A surface of exposed backbone, amides and charged side chains is already well served by water, so a binder must replace the hydrogen bonds it displaces while finding some nonpolar surface to cover. That was the problem posed by this site on an alphaproteobacterial 8-oxo-dGTP diphosphatase, where an asparagine-rich loop runs into a β-strand. The binder was a nanobody of 119 residues, numbered sequentially, as was the target. All structures and outcomes were computed, and none was tested by experiment.

Target sequence: MKVVAAILVYKEKILAFKRPFSSSNKHLSSKYEFPGGKIKNNELAIHAIRRELNEELEIDIENFKKYYETTFNYPEFKVDLTFYVSKIENLNFNLNAHTEYKLMTIKNLKNLDWLEADYEIIKHLEENGIDEYLS

Starting nanobody: QVQLVESGGGLVQPGGSLRLSCAASGSTFRVNAMGWYRQAPGEQRESVASMIRDGRIYYADSVKGRFTISRDNAKNTVALQMNSLKPEDTAVYYCHANWLGEEIMIKYWGQGTQVTVSS

Structure prediction before any mutation:
Amino acid sequence: MKVVAAILVYKEKILAFKRPFSSSNKHLSSKYEFPGGKIKNNELAIHAIRRELNEELEIDIENFKKYYETTFNYPEFKVDLTFYVSKIENLNFNLNAHTEYKLMTIKNLKNLDWLEADYEIIKHLEENGIDEYLS
Amino acid sequence: QVQLVESGGGLVQPGGSLRLSCAASGSTFRVNAMGWYRQAPGEQRESVASMIRDGRIYYADSVKGRFTISRDNAKNTVALQMNSLKPEDTAVYYCHANWLGEEIMIKYWGQGTQVTVSS
């Protein structure tokens, strides 16, 4: 399974998005994540992230830089994750898939309750920063 | 913080029209988006129409051409004109607003108003 996600940066802070409550998917319920989703058949990764952000936030962002790739192993399948970065100049968007977001410094990201698959990217951000990808 | 009050729901025959209205009060200058979601029995809540502070408007594919969202900025009111209604449009319709605090964006919801399209 191949998944894309976006690290959106506004005024040197990272947007962290909170999933809605789910009684049927308790391991996902109210966890923080970066917005994104599955790449469709015959879809380029860059098109997938644009589509996912349009669906989830009602914005159209075209200027992404590939930041980090990793694999996460669930008990029954593996997920190949590609993280893109984009600097955004405003917060004019809607929340279609999430109940809130927070503007976070990198230092504070670890304080949120993230999806299990996302702790690796949080550690990577803490260790490496993101500034080289914001120009 | 904001509070949202919806009105305008009801029962209508297929092909009919309804107009929903939502009034926002409180710290409305911090609202970055307003719009409408709906939830049919046994289904997840889905976006119907949104109006972003920068003027962009979004519609679900299923309602394009039939529904029109509008906003009265002086009264902090958003409305949804629903034309050519179908049984599939039957749902509880929720007004929502995205409120931008200093370090957090929170989605607020109204209480919902029932729309029933039935012959």
């Amino acid at each position: 399974m191949k998944v894309v996600a976006a690290i959106l940066v506004y005024k040197e802070k990272i947007l962290a998005f909170k999933r809605p409550f789910s009684s049927s998917n308790k391991h996902l319920s109210s966890k923080y994540e970066f917005p994104g989703g599955k790449i469709k058949n015959n879809e380029l990764a860059i098109h997938a992230i644009r589509r996912e952000l349009n669906e989830e936030l009602e914005i159209d962002i075209e200027n992404f830089k590939k930041y980090y790739e990793t694999t996460f192993n669930y008990p029954e399948f593996k997920v190949d994750l590609t993280f893109y970065v984009s600097k955004i100049e405003n917060l004019n968007f809607n929340l279609n898939a999430h109940t809130e977001y927070k503007l976070m410094t990198i230092k504070n990201l670890k304080n949120l309750d993230w999806l299990e698959a996302d702790y690796e990217i949080i550690k990577h951000l803490e260790e490496n920063g993101i500034d080289e990808y914001l120009s | 913080q904001v509070q949202l009050v919806e009105s305008g729901g009801g029962l209508v025959q297929p092909g009919g029209s309804l107009r929903l209205s939502c009034a926002a009060s409180g710290s409305t200058f911090r609202v970055n988006a307003m719009g409408w979601y709906r939830q049919a029995p046994g289904e997840q809540r889905e976006s119907v129409a949104s109006m972003i502070r920068d003027g962009r408007i979004y519609y679900a594919d299923s309602v394009k051409g039939r529904f029109t969202i509008s906003r009265d900025n002086a009264k902090n009111t958003v409305a949804l004109q629903m034309n050519s209604l179908k049984p599939e449009d039957t749902a509880v319709y929720y007004c929502h607003a995205n409120w931008l605090g200093e370090e957090i964006m929170i989605k607020y919801w109204g209480q919902g108003t029932q729309v029933t399209v039935s012959s």

In the starting model, the binder's CDR1, CDR2 and framework met the target's Glu58 and its loop from Leu91 to Asn96, while CDR3 ran along the target strand from Thr99 to Leu103. Each step mutated the template, meaning the best design so far, and was compared with it.

## Step 1: E102P

The binder's Glu102, in CDR3, only grazed the target's Leu103. I flagged E102P as probably binding far more loosely than the template. The variant could not be placed reliably on the target. Proline restricts the backbone and removes its NH, which may have distorted the neighbouring stretch that paired with the target strand.

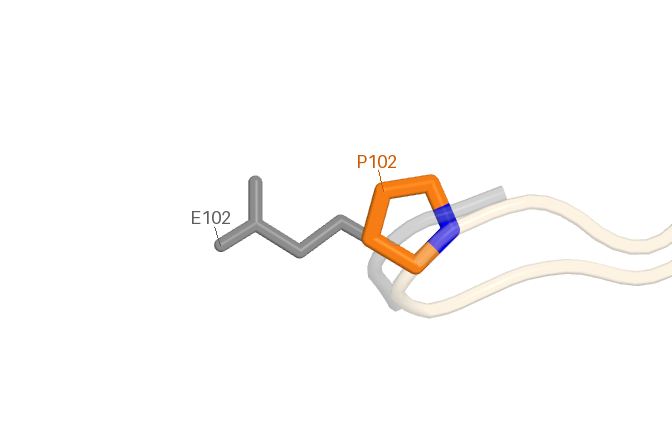
The E102P site, with no target residue near enough to draw; close-ups show old side chains in gray, new ones in orange and target residues in blue. These views use one predicted model apiece and draw its polar contacts as dashes; the text counts only contacts that most of the models share.

## Step 2: N32W

Asn32, in the binder's CDR1, hydrogen-bonded to the backbone of target Leu91. I called N32W a heavy loser for predicted binding. No trustworthy complex emerged, perhaps because an indole was too bulky so close to the target's main chain.

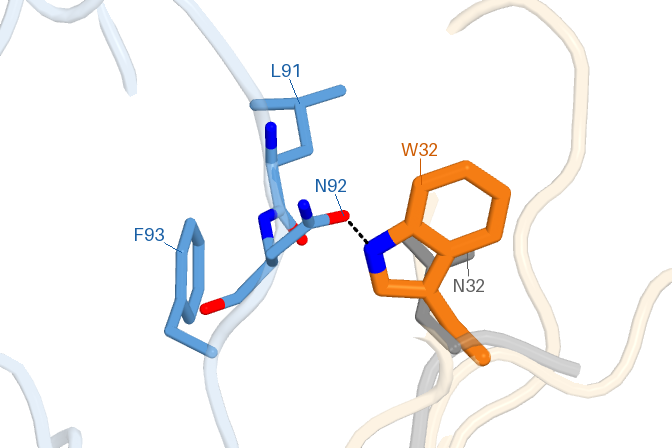
N32W beside target Leu91, Asn92 and Phe93.

## Step 3: I104Y

The binder's Ile104, in CDR3, rested against target Glu100 and Lys102. I104Y weakened the predicted affinity, and the binding geometry was left uncertain. Isoleucine favors an extended backbone and can cover the aliphatic stems of charged residues, and tyrosine may have done this less well.

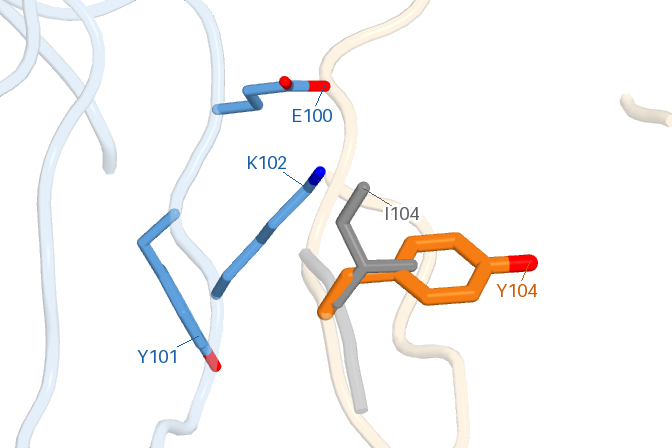
I104Y beside target Glu100, Tyr101 and Lys102.

## Step 4: S50D/R56L/I104K

In the binder's CDR2, Ser50 hydrogen-bonded to target Glu58 and Asn94, and Arg56 to the backbone of target Glu58 and Asn92. Binder Ile104 lay against the target strand. Adding S50D/R56L/I104K was expected to make binding weaker. The model gave no dependable arrangement. An aspartate near the target's Glu58 could repel it, and leucine cannot donate side-chain hydrogen bonds, but neither effect was isolated.

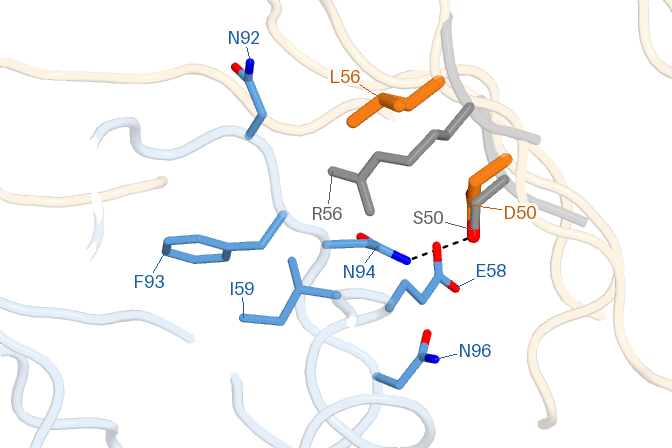
S50D and R56L with target Glu58, Ile59, Asn92, Phe93, Asn94 and Asn96.

## Step 5: A33V/D54L/I104R

The binder's Ala33 (CDR1) touched target Asn94, its Asp54 (CDR2) touched target Asn92, and its Ile104 met target Glu100 and Lys102. A33V/D54L/I104R was flagged as probably much looser than the template. With no credible complex to inspect, crowding of the target's asparagines and an added positive charge beside its Lys102 both remained possible causes.

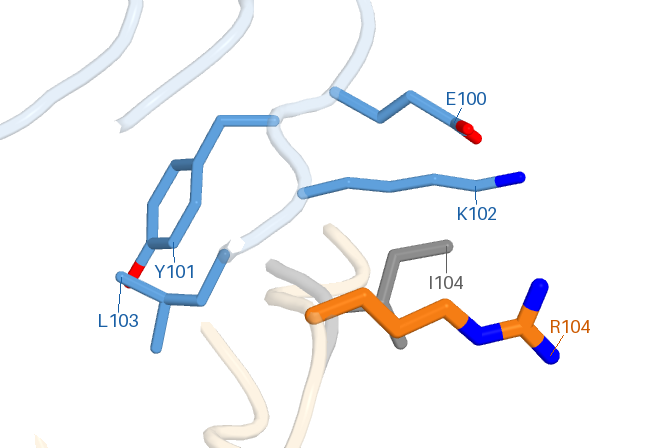
I104R beside the target strand from Glu100 to Leu103.

## Step 6: A33H/I52W

Binder Ala33 sat against target Asn94, and binder Ile52, in CDR2, covered target Asn92, Phe93 and Asn94. I judged A33H/I52W a major loss for modelled binding. The docking was unresolved. Enlarging both side chains over the same stretch of loop may have overfilled the space.

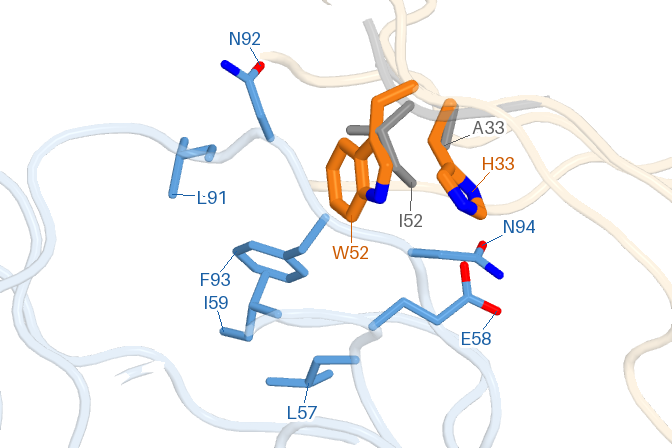
I52W and A33H laid onto the template's pose, with target Leu57 to Ile59 and Leu91 to Asn94.

## Step 7: I52Y

Here binder Ile52, lying over target Asn92 to Asn94, was changed alone. I52Y improved the predicted affinity, and the variant became the template.

Tyr52 stayed against target Asn92 and Phe93 and added hydrogen bonds to target Glu58 and the backbone of Asn94. A ring tipped with a hydroxyl probably suited this spot because it could both cover the loop and satisfy polar groups. Elsewhere, binder Tyr37 and Asp54 gained hydrogen bonds to target Asn94 and Asn92, respectively, and binder Met105 reached target Phe93. The binder gave up its bond from Ser50 to target Asn94, its backbone pairing with target Leu103, and the contact from Ile104 to target Glu100.

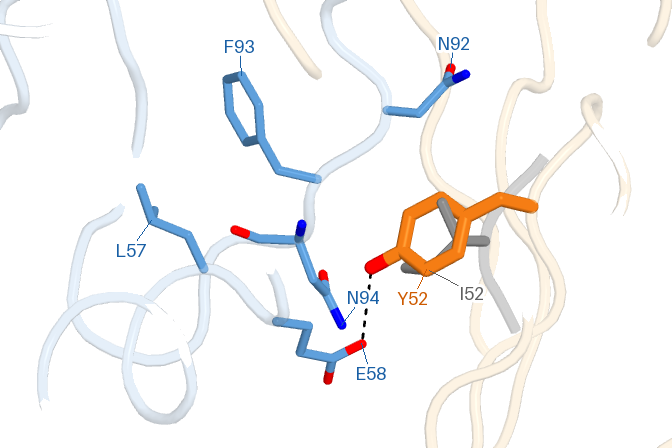
I52Y among target Leu57, Glu58, Asn92, Phe93 and Asn94.

## Step 8: N32T/E103Y

Binder Asn32 bonded to the backbone of target Leu91, and binder Glu103, in CDR3, formed a salt bridge with target Lys13. Adding N32T/E103Y was expected to make binding about the same, so the template stayed. The binder's Thr32 merely brushed target Asn92, while its Tyr103 hydrogen-bonded to target Lys13 and leaned on Leu103. Either the original contacts were dispensable or the new ones compensated.

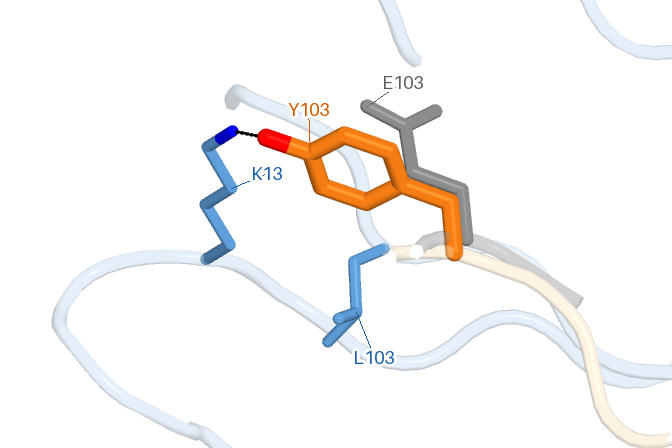
E103Y with target Lys13 and Leu103.

## Step 9: N32S/D54E/Y58E

Binder Asn32 and Asp54 hydrogen-bonded to the target's Leu91 backbone and Asn92, respectively, and binder Tyr58, in CDR2, lay against target Glu58. I flagged N32S/D54E/Y58E as probably far looser than the template. No reliable placement was found. Setting a carboxylate against the target's Glu58 was a plausible cause, though the other mutations may have contributed.

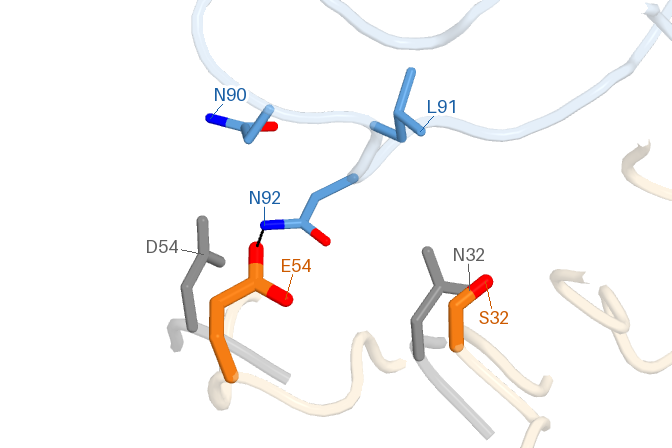
D54E and N32S near target Asn90, Leu91 and Asn92.

## Step 10: Y58R

The binder's Tyr58, resting on target Glu58, was next replaced alone. I called Y58R a large loss for predicted binding.

Yet Arg58 kept that contact and formed a salt bridge with the glutamate. The binder also recovered hydrogen bonds to target Asn94 and the backbone of Phe93 and Leu103, while its Met105 left target Phe93. These contacts did not explain the size of the drop.

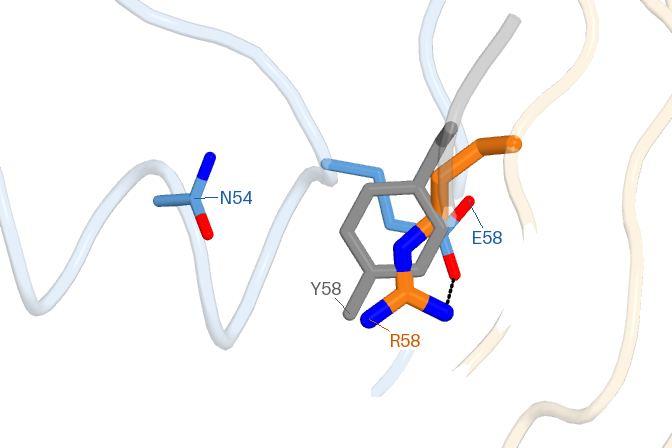
Y58R with target Asn54 and Glu58.

## Step 11: Y52N/Y58R/E103Y

Binder Tyr52 linked target Glu58 to the Asn92 to Asn94 stretch, binder Tyr58 touched the same glutamate, and binder Glu103 paired with target Lys13. Y52N/Y58R/E103Y sharply weakened the computed affinity and left no convincing complex. Asparagine probably lacked the reach and surface of Tyr52, but Y58R alone had already fared badly on this template.

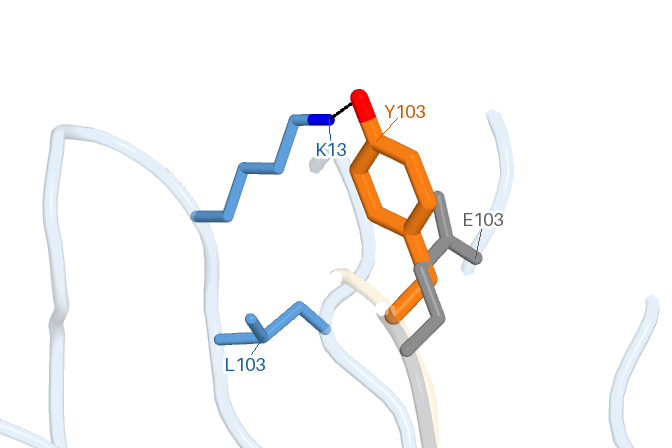
E103Y near target Lys13 and Leu103.

## Step 12: H96Y/E103D

The binder's His96, at the base of CDR3, made only glancing contact with target Asn94, and its Glu103 held the salt bridge to target Lys13. Adding H96Y/E103D was expected to make binding tighter, and both mutations entered the template.

Binder Tyr96 lay against target Asn94 and hydrogen-bonded to it. The shorter Asp103 lost the salt bridge in this model and only skimmed target Tyr101 and Leu103. The contacts suggested that tyrosine's longer reach drove the gain, although neither mutation was tried alone.

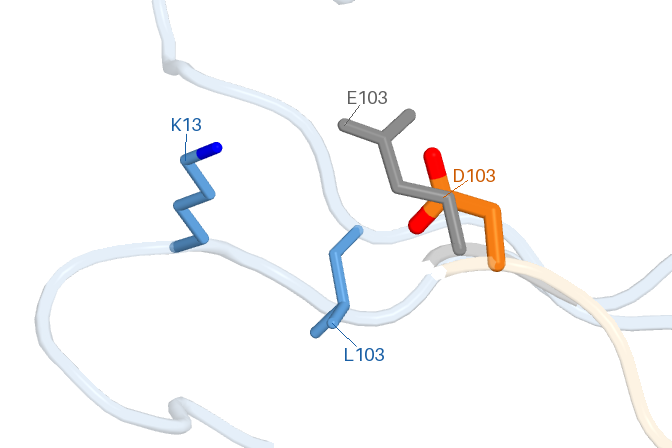
E103D with target Lys13 and Leu103.

## Step 13: Y58R/N98L/M105V

Binder Tyr58 touched target Glu58. In CDR3, Asn98 hydrogen-bonded to target Asn94, and Met105 lay against target Phe93, Leu95 and Tyr101. I flagged Y58R/N98L/M105V as probably tighter than the template, and all three were carried forward.

Binder Arg58 again formed its salt bridge with target Glu58. The new Leu98 covered target Asn94 and Leu95, and Val105 met target Tyr101 through both side-chain contact and backbone hydrogen bonding. Binder Tyr37 bonded to the backbone of target Leu95, Asp103 paired with that of target Leu103, and Ile104 settled on target Lys102, while binder Leu100 left target Leu91.

Valine's preference for strands may have improved the pairing, with leucine taking over nonpolar contact from methionine. Since Y58R had lost by itself earlier, it was either helpful only in this setting or outweighed by its partners.

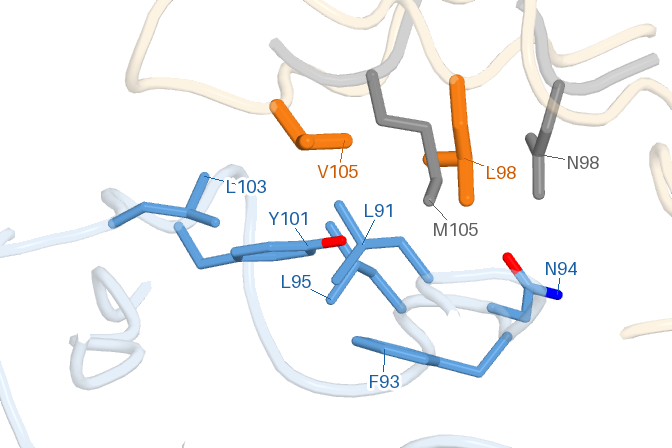
M105V and N98L with target Leu91, Phe93, Asn94, Leu95, Tyr101 and Leu103.

## Step 14: D103E/I104T

In this template, binder Asp103 had a salt bridge to target Lys13 and a backbone bond to target Leu103, and binder Ile104 rested on target Lys102. I called D103E/I104T a heavy loser for modelled binding.

The binder's Glu103 kept the backbone bond but not the salt bridge. Its Thr104 touched target Glu100 and Lys102 and hydrogen-bonded to the lysine. Earlier gains had come with or without that salt bridge, so the loss of isoleucine's nonpolar surface may also have mattered.

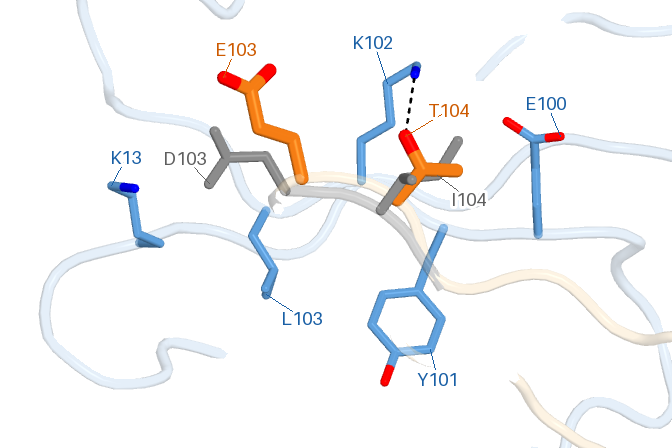
I104T and D103E with target Lys13 and Glu100 to Leu103.

## Step 15: W99F/I104Q

The binder's Trp99, in CDR3, had no lasting contact with the target, and its Ile104 lay on target Lys102. W99F/I104Q weakened the predicted affinity.

Binder Phe99 also stayed clear, and Gln104 still touched target Lys102. Binder Ile106 reached target Glu100, but binder Asn32 lost a hydrogen bond to target Asn92. Glutamine may have supported the strand less well, or Trp99 may have helped shape CDR3.

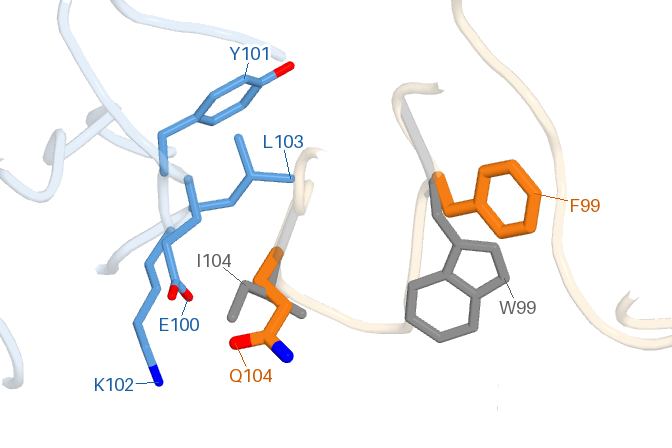
I104Q and W99F with target Glu100 to Leu103.

## Step 16: R53D/I57T/I104Q

In the binder's CDR2, Arg53 grazed target Asn92 and Ile57 made no persistent contact, while Ile104 in CDR3 met target Lys102. Adding R53D/I57T/I104Q was expected to make binding much weaker. Each new side chain behaved much like the old one, and binder Asn32 again lost its bond to target Asn92. So small a change in contacts hardly accounted for the result.

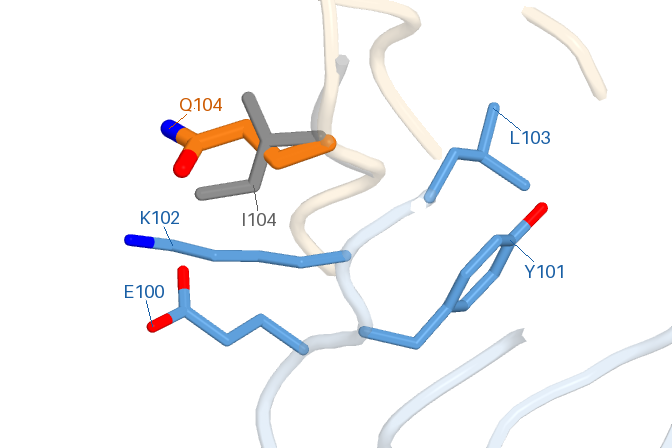
I104Q beside target Glu100, Tyr101, Lys102 and Leu103.

## Step 17: R53D/I104Q

Binder Arg53, at the fringe of target Asn92, and Ile104, on target Lys102, were changed with binder Ile57 left in place. I flagged R53D/I104Q as probably far looser than the template. The complex could not be modelled with confidence. A large drop therefore did not require I57T. The milder loss in step 15 cast suspicion on the charge reversal, though R53D was never tested alone.

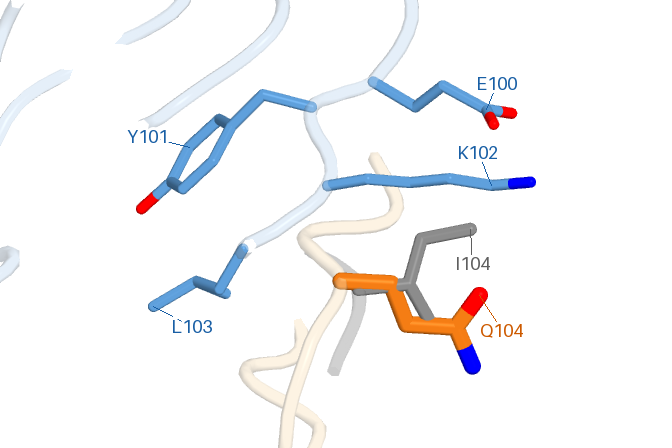
I104Q laid onto the template's pose, beside target Glu100 to Leu103.

## The final design

The best design came from step 13 and carried I52Y/Y58R/H96Y/N98L/E103D/M105V. It was predicted to bind far better than the starting nanobody, and its interface was modelled with confidence.

Final nanobody: QVQLVESGGGLVQPGGSLRLSCAASGSTFRVNAMGWYRQAPGEQRESVASMYRDGRIRYADSVKGRFTISRDNAKNTVALQMNSLKPEDTAVYYCYALWLGEDIVIKYWGQGTQVTVSS

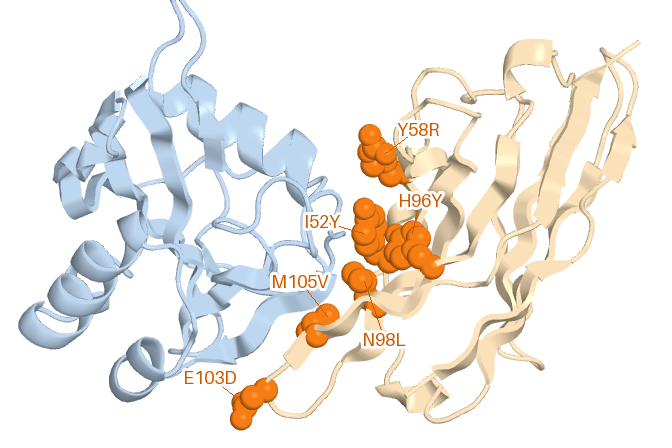
The final complex, with the target in pale blue, the binder in pale orange and the side chains that differ from the start as orange spheres.

## What the predictions favored

At the target loop, the predictions favored side chains that combined surface coverage with hydrogen bonding. Binder Tyr52, the only mutation to win on its own, spanned target Glu58 and Asn92 to Asn94. The binder's Tyr37, Tyr96, Leu98 and Lys107 surrounded target Asn94 and Leu95, while its Asn32 and Arg56 bonded to the loop's backbone. Target Glu58 also took a hydrogen bond from binder Ser47 and a salt bridge from Arg58, though that arginine succeeded only alongside other changes.

Along the target strand, the predictions favored backbone pairing through binder Asp103, Val105 and Lys107, with Asp103 near target Lys13 and branched nonpolar side chains at binder positions 104 and 105. Every variant that replaced Ile104 lost, although only tyrosine was tried there alone.

The models argued against proline at binder position 102 and tryptophan at 32. Less certainly, because these came in combinations, they disfavored enlarging binder Ala33 and placing acids at binder positions 50, 53 or 58. An added salt bridge or hydrogen bond was not by itself enough to predict tighter binding.